Target, a DUF402 domain-containing protein: MTDSTASFVPSYYLYYDSPVKVVGTPDGGARLWRLSADDGAWKERNDLFVDVVLAVGGDVFTIDVSRFVQEVEWYRARYLSGEGPIFALYETVDAIVAVAEGERRRLTPAEQAMVHGIRRKTFVMFEEELQRAGHPGADPTLARQPGDAQSGA

Starting minibinder: NKMTEAEKKEVLELLYAFMFAVANKVNELFDKYGISPEDRKKVKLALKKLFKATLKAVKKILAKFS

The two are predicted to dock like this:
């Protein structure tokens, strides 16, 4: 192997409907994290490594980090229930989507931008809560990608 | 010769990194040369068999260092 693992990590996937990320370790190894429907936290699932990276018999899609953030927050909103500002924002996204669905139309560009922006915010909030609670694998910085660059100089 | 569980985990994580790099490079070559879905599947099944056998062998060896 001529390339180091650093050229392939981090990588992001949808494994069936669940978000999966593969990250590097300090010693040059790789670790696979799957999002849990039970608590929205990351679980080490290296047992899935071969199935995810080879994708021979499964519904596995490689996605970029921007889409990954959106899919994680969609997943959390779908499977978790709770109170507080994160869940209030999930309800706001649901309401925006419900209006468009009731009108039998796609989201407008403005609505899409609003949903994407809210989900970037909830991603950071949720990942920071996981870090405070001692859950491994959380990384709030994934929502702060170049596509989130500030408006004008 | 004795290894901690953390040291065994490190060895396996290094092996996963190697397998990941191989799988990704193969996928890049599939895309570059337009390999058919049927041939991609054949190669991926062969790699899956190889990776699983290698993992089994390494885990068996690591168990001897408990």
């Amino acid at each position: 192997m001529t390339d180091s693992t650093a050229s392939f990590v981090p990588s992001y996937y949808l494994y069936y409907d669940s978000p999966v990320k593969v990250v590097g370790t300090p010693d040059g190894g790789a670790r696979l994290w799957r999002l849990s429907a039970d608590d929205g936290a990351w679980k080490e699932r290296n047992d899935l490594f071969v199935d995810v990276v080879l994708a021979v018999g499964g519904d596995v899609f490689t996605i970029d980090v921007s889409r990954f953030v959106q899919e994680v927050e969609w997943y959390r909103a779908r499977y978790l229930s709770g109170e507080g500002p994160i869940f209030a924002l999930y309800e706001t996204v649901d309401a925006i989507v419900a209006v468009a669905e009731g009108e039998r139309r796609r989201l407008t560009p403005a609505e899409q931008a609003m949903v994407h922006g809210i989900r970037r915010k909830t991603f950071v909030m949720f990942e920071e809560e996981l870090q405070r609670a001692g859950h491994p694998g959380a990384d709030p910085t994934l929502a702060r990608q170049p596509g989130d660059a500030q408006s004008g100089a | 010769n004795k290894m901690t569980e953390a040291e065994k985990k490190e060895v396996l994580e290094l092996l996963y990194a190697f397998m990941f790099a191989v799988a990704n490079k193969v996928n890049e070559l599939f895309d570059k040369y337009g390999i058919s879905p049927e041939d991609r599947k054949k190669v991926k099944l062969a790699l899956k068999k190889l990776f699983k056998a290698t993992l089994k062998a390494v885990k068996k060896i690591l168990a001897k260092f408990s």

All structures and binding outcomes here are computational estimates, and none has been measured.

## Variant 1: L14K/L55K

Binder L14, on helix 1, rested on target G28, while binder L55, on helix 2, grazed target V50. Applied to the starting sequence, L14K/L55K was predicted to strongly disfavor binding, so the start remained the working design. No reliable bound arrangement emerged. Long, charged side chains may have fitted poorly where the leucines had been, though either swap could have been responsible.

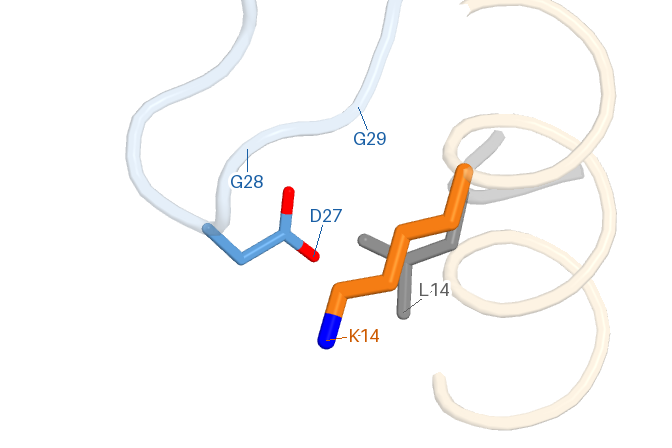
L14K beside target D27, G28 and G29, with the old side chain gray, the new one orange and target residues blue. Dashes in these pictures mark polar contacts in a single prediction; only those that persist from model to model count as bonds in the text.

## Variant 2: A21P/F51S

Binder A21 lay against target F8, and binder F51 covered target V50 and L54. The binding prediction for A21P/F51S came out far weaker than for the working design, and the variant could not be placed with confidence. Both swaps were plausible causes: proline tends to disrupt a helix, and serine is too small and polar to replace a ring on a hydrophobic surface.

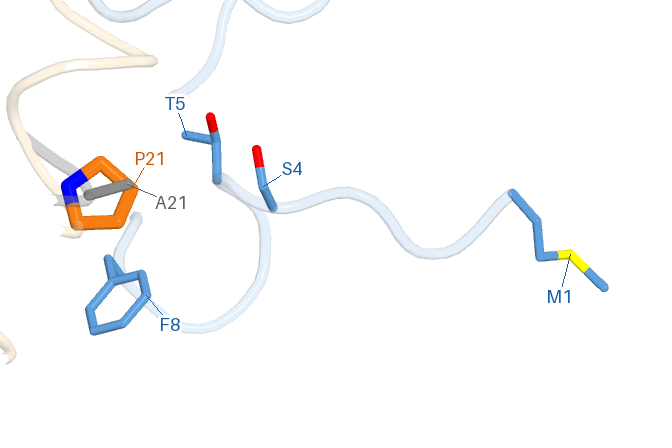
A21P near target M1, S4, T5 and F8.

## Variant 3: E13Q/K44E

Binder E13 formed a salt bridge with target R31 and a backbone hydrogen bond with target A30, close to the like-charged target E44. Binder K44 leaned on target L54. E13Q/K44E seemed to diminish predicted affinity sharply, leaving no trustworthy pose. Neutralizing the partner of R31 may have been costly, as may shortening the binder's lysine and reversing its charge.

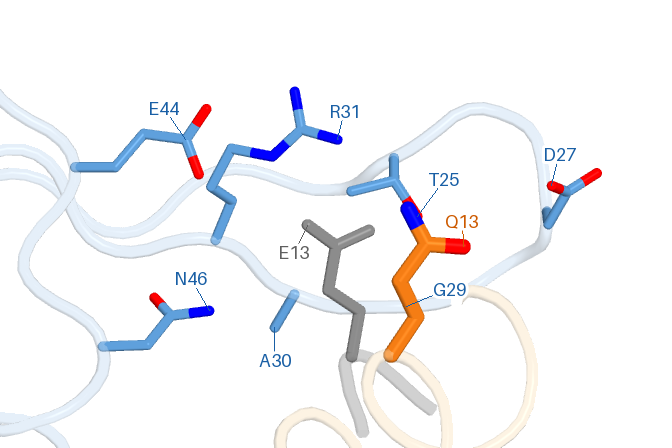
E13Q laid onto the earlier pose, near target D27, A30, R31 and E44.

## Variant 4: E10Q/F20H

Binder E10 pressed against target D27, acid against acid. Binder F20 sat among target F8, V9, Y13, V22, F49 and V53. Applied to the working design, E10Q/F20H was predicted to favor binding, and both swaps were carried forward.

Binder Q10 now hydrogen-bonded to D27. Binder H20 kept most of the old ring's packing and added hydrogen bonds to target S11 and Y13. Elsewhere, binder Y16 gained a hydrogen bond to the backbone of target N46, while binder A17 lost its bond to target T5. Relieving repulsion and satisfying the pocket's polar groups could each have helped.

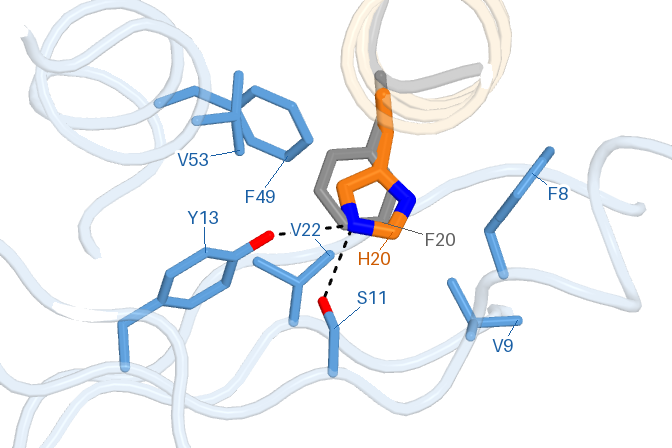
F20H among target F8, V9, S11, Y13, V22, F49 and V53.

## Variant 5: Y16I/K48F

Besides making that hydrogen bond, binder Y16 packed against target N46 and F49. Binder K48 stretched across target V50 and L54. For Y16I/K48F, computed binding fell far below that of the working design, with no dependable pose. Isoleucine may have been a poor substitute for a flat ring, or the rigid phenylalanine may have crowded the target helix.

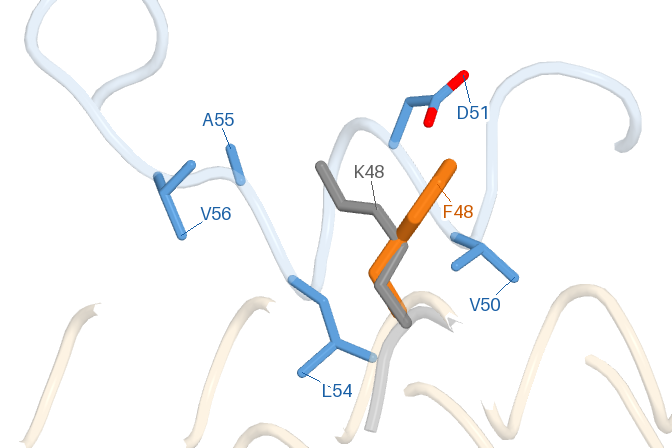
K48F laid onto the earlier pose, near target V50, D51 and L54.

## Variant 6: M19A/K44M

Binder M19 only brushed target V50, and binder K44 by now rested on target V56. M19A/K44M appeared to reduce modelled affinity greatly, and the binder's position became uncertain. Methionine could in principle pack against valine, so the old contacts did not readily explain a loss this large.

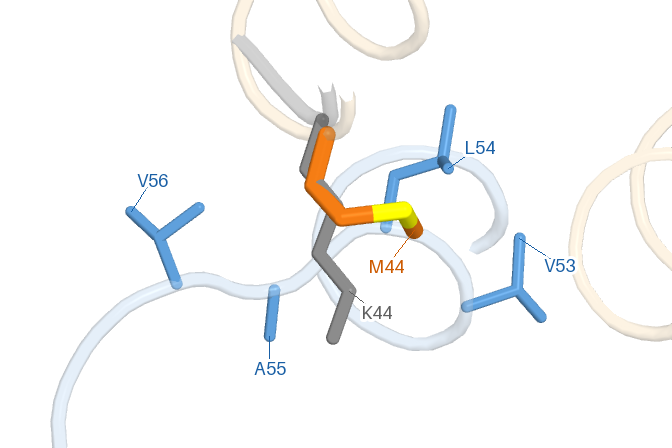
K44M laid onto the earlier pose, near target V53, L54, A55 and V56.

## Variant 7: E13A/M19A

These swaps trimmed binder E13, the partner of target R31, and binder M19, at the edge of target V50. In the working design, E13A/M19A was predicted to heavily disfavor binding.

The binder shifted, and its A13 lay on target G29 without the links to target R31 and A30. Binder K9 traded its salt bridge with target E44 for one with target D27. This suggested that the glutamate had helped hold helix 1 in register, although M19A may also have contributed.

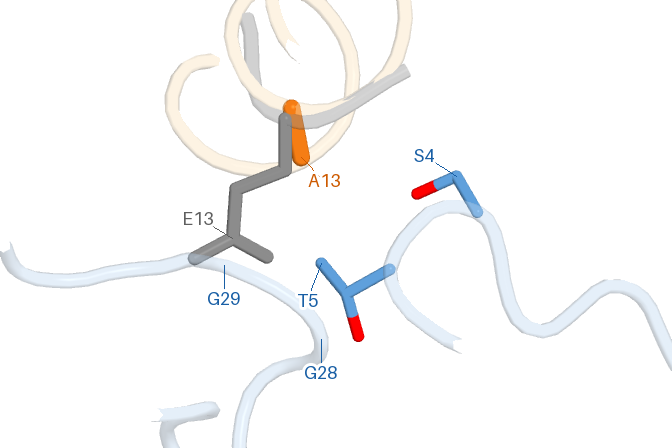
E13A near target S4, T5, G28 and G29, with the old binder laid onto the new pose.

## Variant 8: K48L/L55F

Binder K48 lay over target V50 and L54, while binder L55 just reached V50. The prediction for K48L/L55F was much weaker binding than the working design's, and no convincing complex formed. Extra hydrophobic bulk was apparently not enough for this patch. The ring at binder position 55 might have been hard to accommodate, but the cause remained unclear.

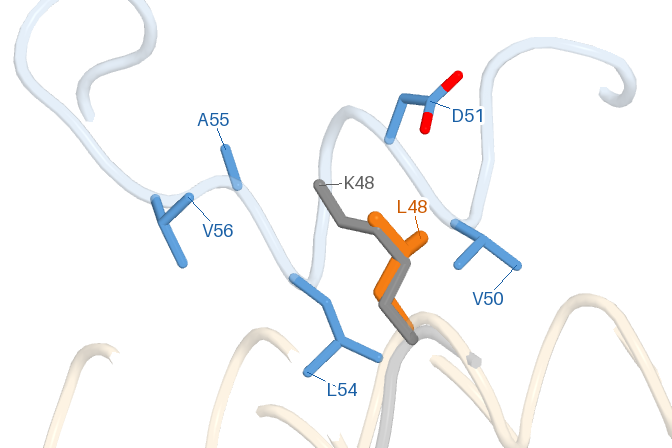
K48L laid onto the earlier pose, beside target V50, D51 and L54.

## Variant 9: E13M/E28K

Binder E13 engaged target R31 and A30, and binder E28 touched target F8. E13M/E28K seemed to lower computed affinity by a wide margin.

The pose moved again. Binder M13 nestled among target T5, F8, V9, G29 and A30, binder K28 found no lasting partner, and binder K9 once more switched to target D27. The new packing apparently could not replace the lost polar links, though E28K may have shared the blame.

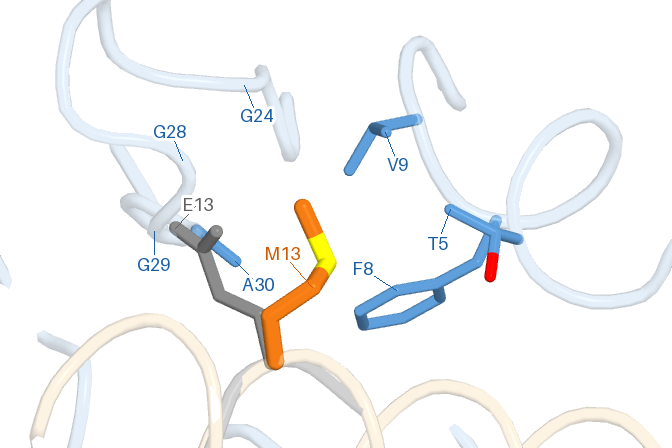
E13M near target T5, F8, V9, G29 and A30, with the old binder laid onto the new pose.

## Variant 10: K44E/F51H

Binder K44 contacted target V56, and binder F51 lay on target V50 and L54. Applied to the working design, K44E/F51H was expected to strongly disfavor binding. No pose was reliable enough to interpret. Histidine may have been too polar for those aliphatic side chains, and the new glutamate may have been unwelcome near a target helix carrying the acidic D51.

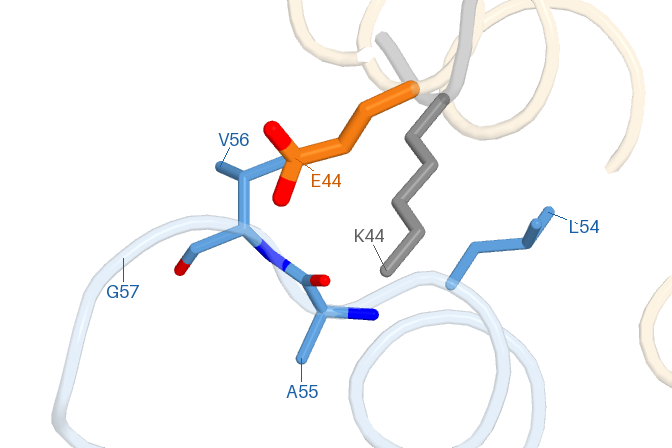
K44E laid onto the earlier pose, near target L54, A55, V56 and G57.

## Variant 11: Y16F/K48V

Binder Y16 hydrogen-bonded to the backbone of target N46 and packed against N46 and F49, while binder K48 spanned target V50 and L54. For Y16F/K48V, predicted binding was essentially unchanged, and the swaps were not adopted.

Binder F16 and V48 kept the same packing partners, although binder K41 lost touch with target V56. The hydroxyl at binder position 16 and the charge at 48 thus looked dispensable, provided the packing survived.

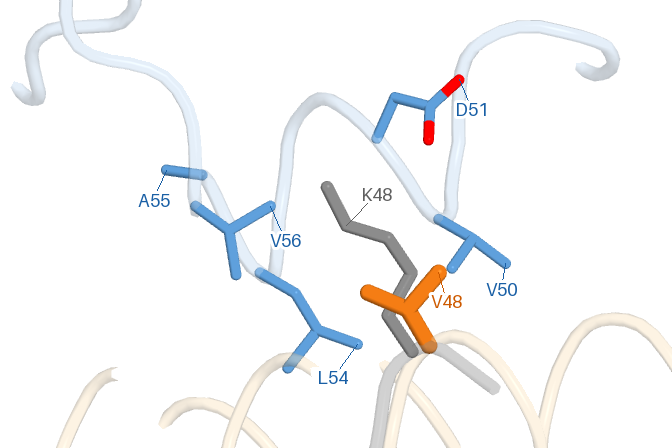
K48V beside target V50, D51, L54, A55 and V56.

## Variant 12: L14N/E38K

Binder L14 sat on target G28, whereas binder E38 had no persistent contact with the target. L14N/E38K seemed to enhance predicted affinity, and both swaps joined the working design.

Binder N14 hydrogen-bonded to target D27, while binder K38 still had no steady partner. Binder H20 lost its contacts with target Y13 and V53 but kept its bond to target S11. A short amide plausibly suited the acidic loop, though a longer-range charge effect from K38 could not be excluded.

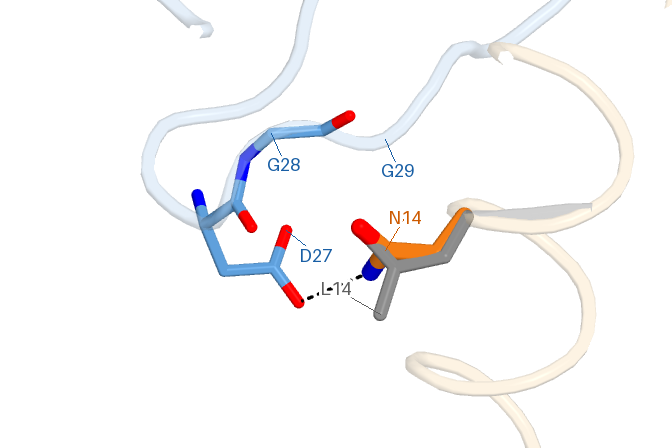
L14N beside target D27, G28 and G29.

## Variant 13: H20F/L47M

Binder H20 packed among target F8, V22 and F49 and hydrogen-bonded to target S11. Binder L47 met target L54. In the updated working design, H20F/L47M was predicted to strongly disfavor binding.

The restored binder F20 also reached target V9 and V53, and binder M47 still touched L54, but the S11 bond was gone. That bond may have been worth more than broader packing, although the flexible methionine could have carried its own cost.

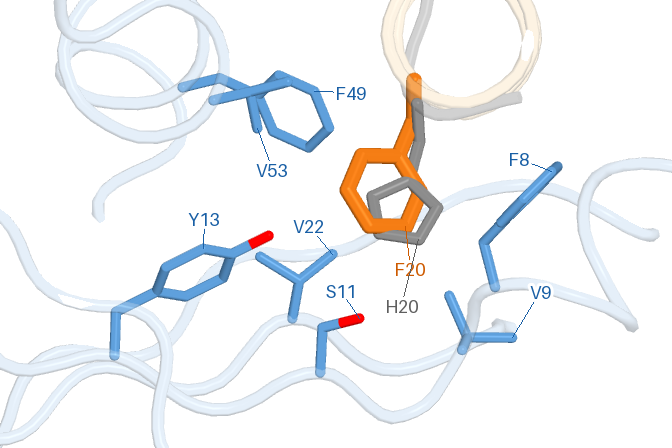
H20F among target F8, V9, S11, Y13, V22, F49 and V53.

## Variant 14: H20W/A23F

Binder H20 occupied the pocket by target S11, and binder A23 skimmed target V53 and L54. The computed verdict on H20W/A23F was far weaker binding than the working design's.

Binder W20 contacted target F8, V9, F49 and V53, and binder F23 settled against V53 and L54. However, the S11 bond and the contact with target V22 vanished, as did the bond from binder N14 to target D27. The larger rings probably gained surface at the expense of a precise polar fit.

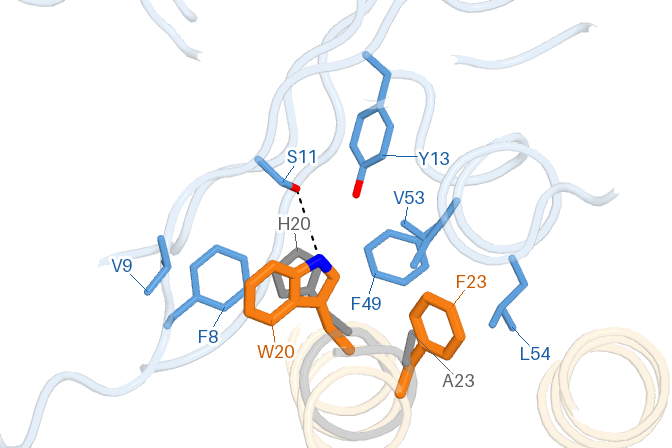
H20W/A23F near target F8, V9, S11, F49, V53 and L54.

## Variant 15: Y16G/K48Y

Binder Y16 lay against target N46 and F49, and binder K48 against target V50 and L54. Y16G/K48Y appeared to cut modelled affinity severely.

Binder G16 scarcely reached F49. Binder Y48 touched V50 and hydrogen-bonded to target D51 but left L54, and binder N14 lost its bond to target D27. Exchanging a well-packed ring for helix-loosening glycine was a likely cost, though it was not tested alone.

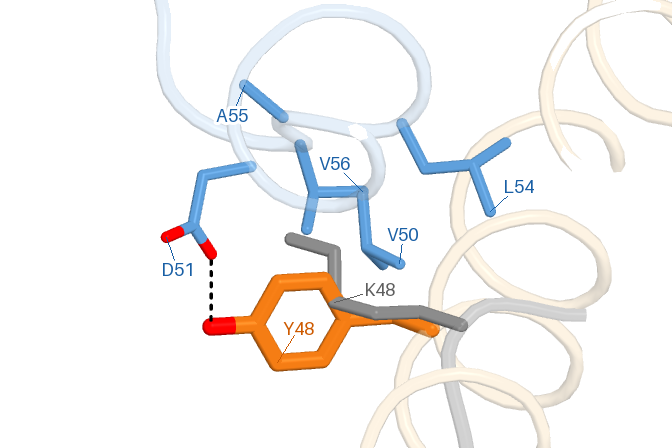
K48Y beside target V50, D51 and L54.

## Variant 16: M19L/L47K

Binder M19 made glancing contact with target F49 and V50, and binder L47 packed against target L54. Applied to the working design, M19L/L47K was predicted to greatly disfavor binding and gave no credible pose. Putting a charge into a leucine-to-leucine contact may have been the problem, but an effect of M19L remained possible.

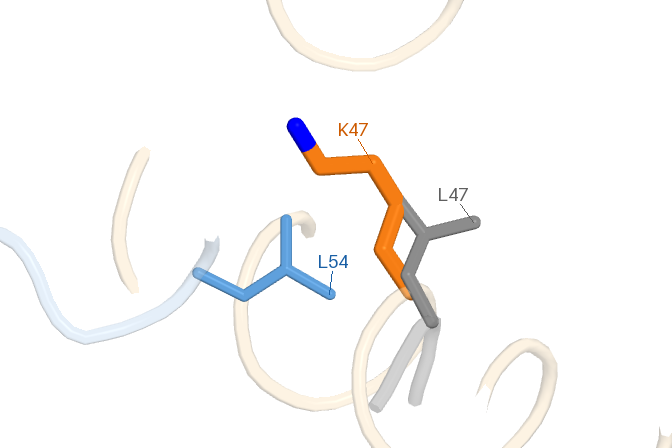
L47K next to target L54.

## What the target favored

The best design was variant 12, which carried E10Q/L14N/F20H/E38K and was predicted to bind far better than the start.

Final sequence: NKMTEAEKKQVLENLYAFMHAVANKVNELFDKYGISPKDRKKVKLALKKLFKATLKAVKKILAKFS

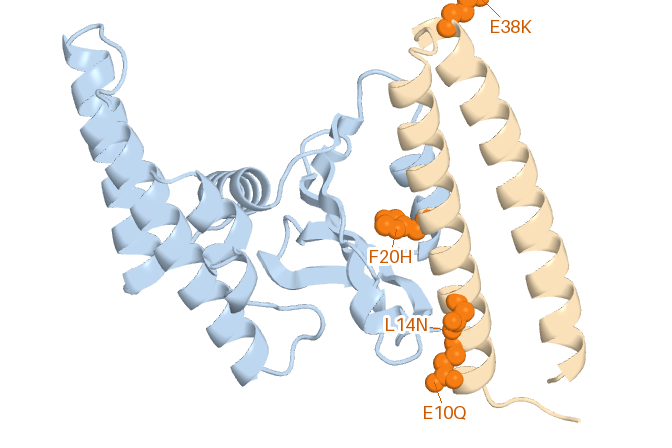
The final complex, with the target pale blue, the binder pale orange and side chains that differ from the start as orange spheres.

Because swaps came in pairs, preferences at single positions remained inferences. On binder helix 1, the predictions favored neutral amides at 10 and 14 beside target D27, and glutamate at 13 opposite target R31, with binder K9 pairing with target E44. They also favored an aromatic ring at binder position 16, against target N46 and F49, and histidine at 20, which could both pack into the pocket and hydrogen-bond to target S11.

On helix 2, the favored designs kept hydrophobic binder L47 and F51 over the target's V50/L54 patch, and binder K44 against target V56. Binder position 48 accepted lysine or valine, and lysine at 38 accompanied a gain without any steady contact.

The predictions argued against removing the binder's acid at 13 or ring at 16, placing polar residues at 47 or 51, replacing K44, or introducing proline or glycine into helix 1. They gave no reward for simply adding hydrophobic bulk, favoring instead well-matched polar groups with the main packing preserved.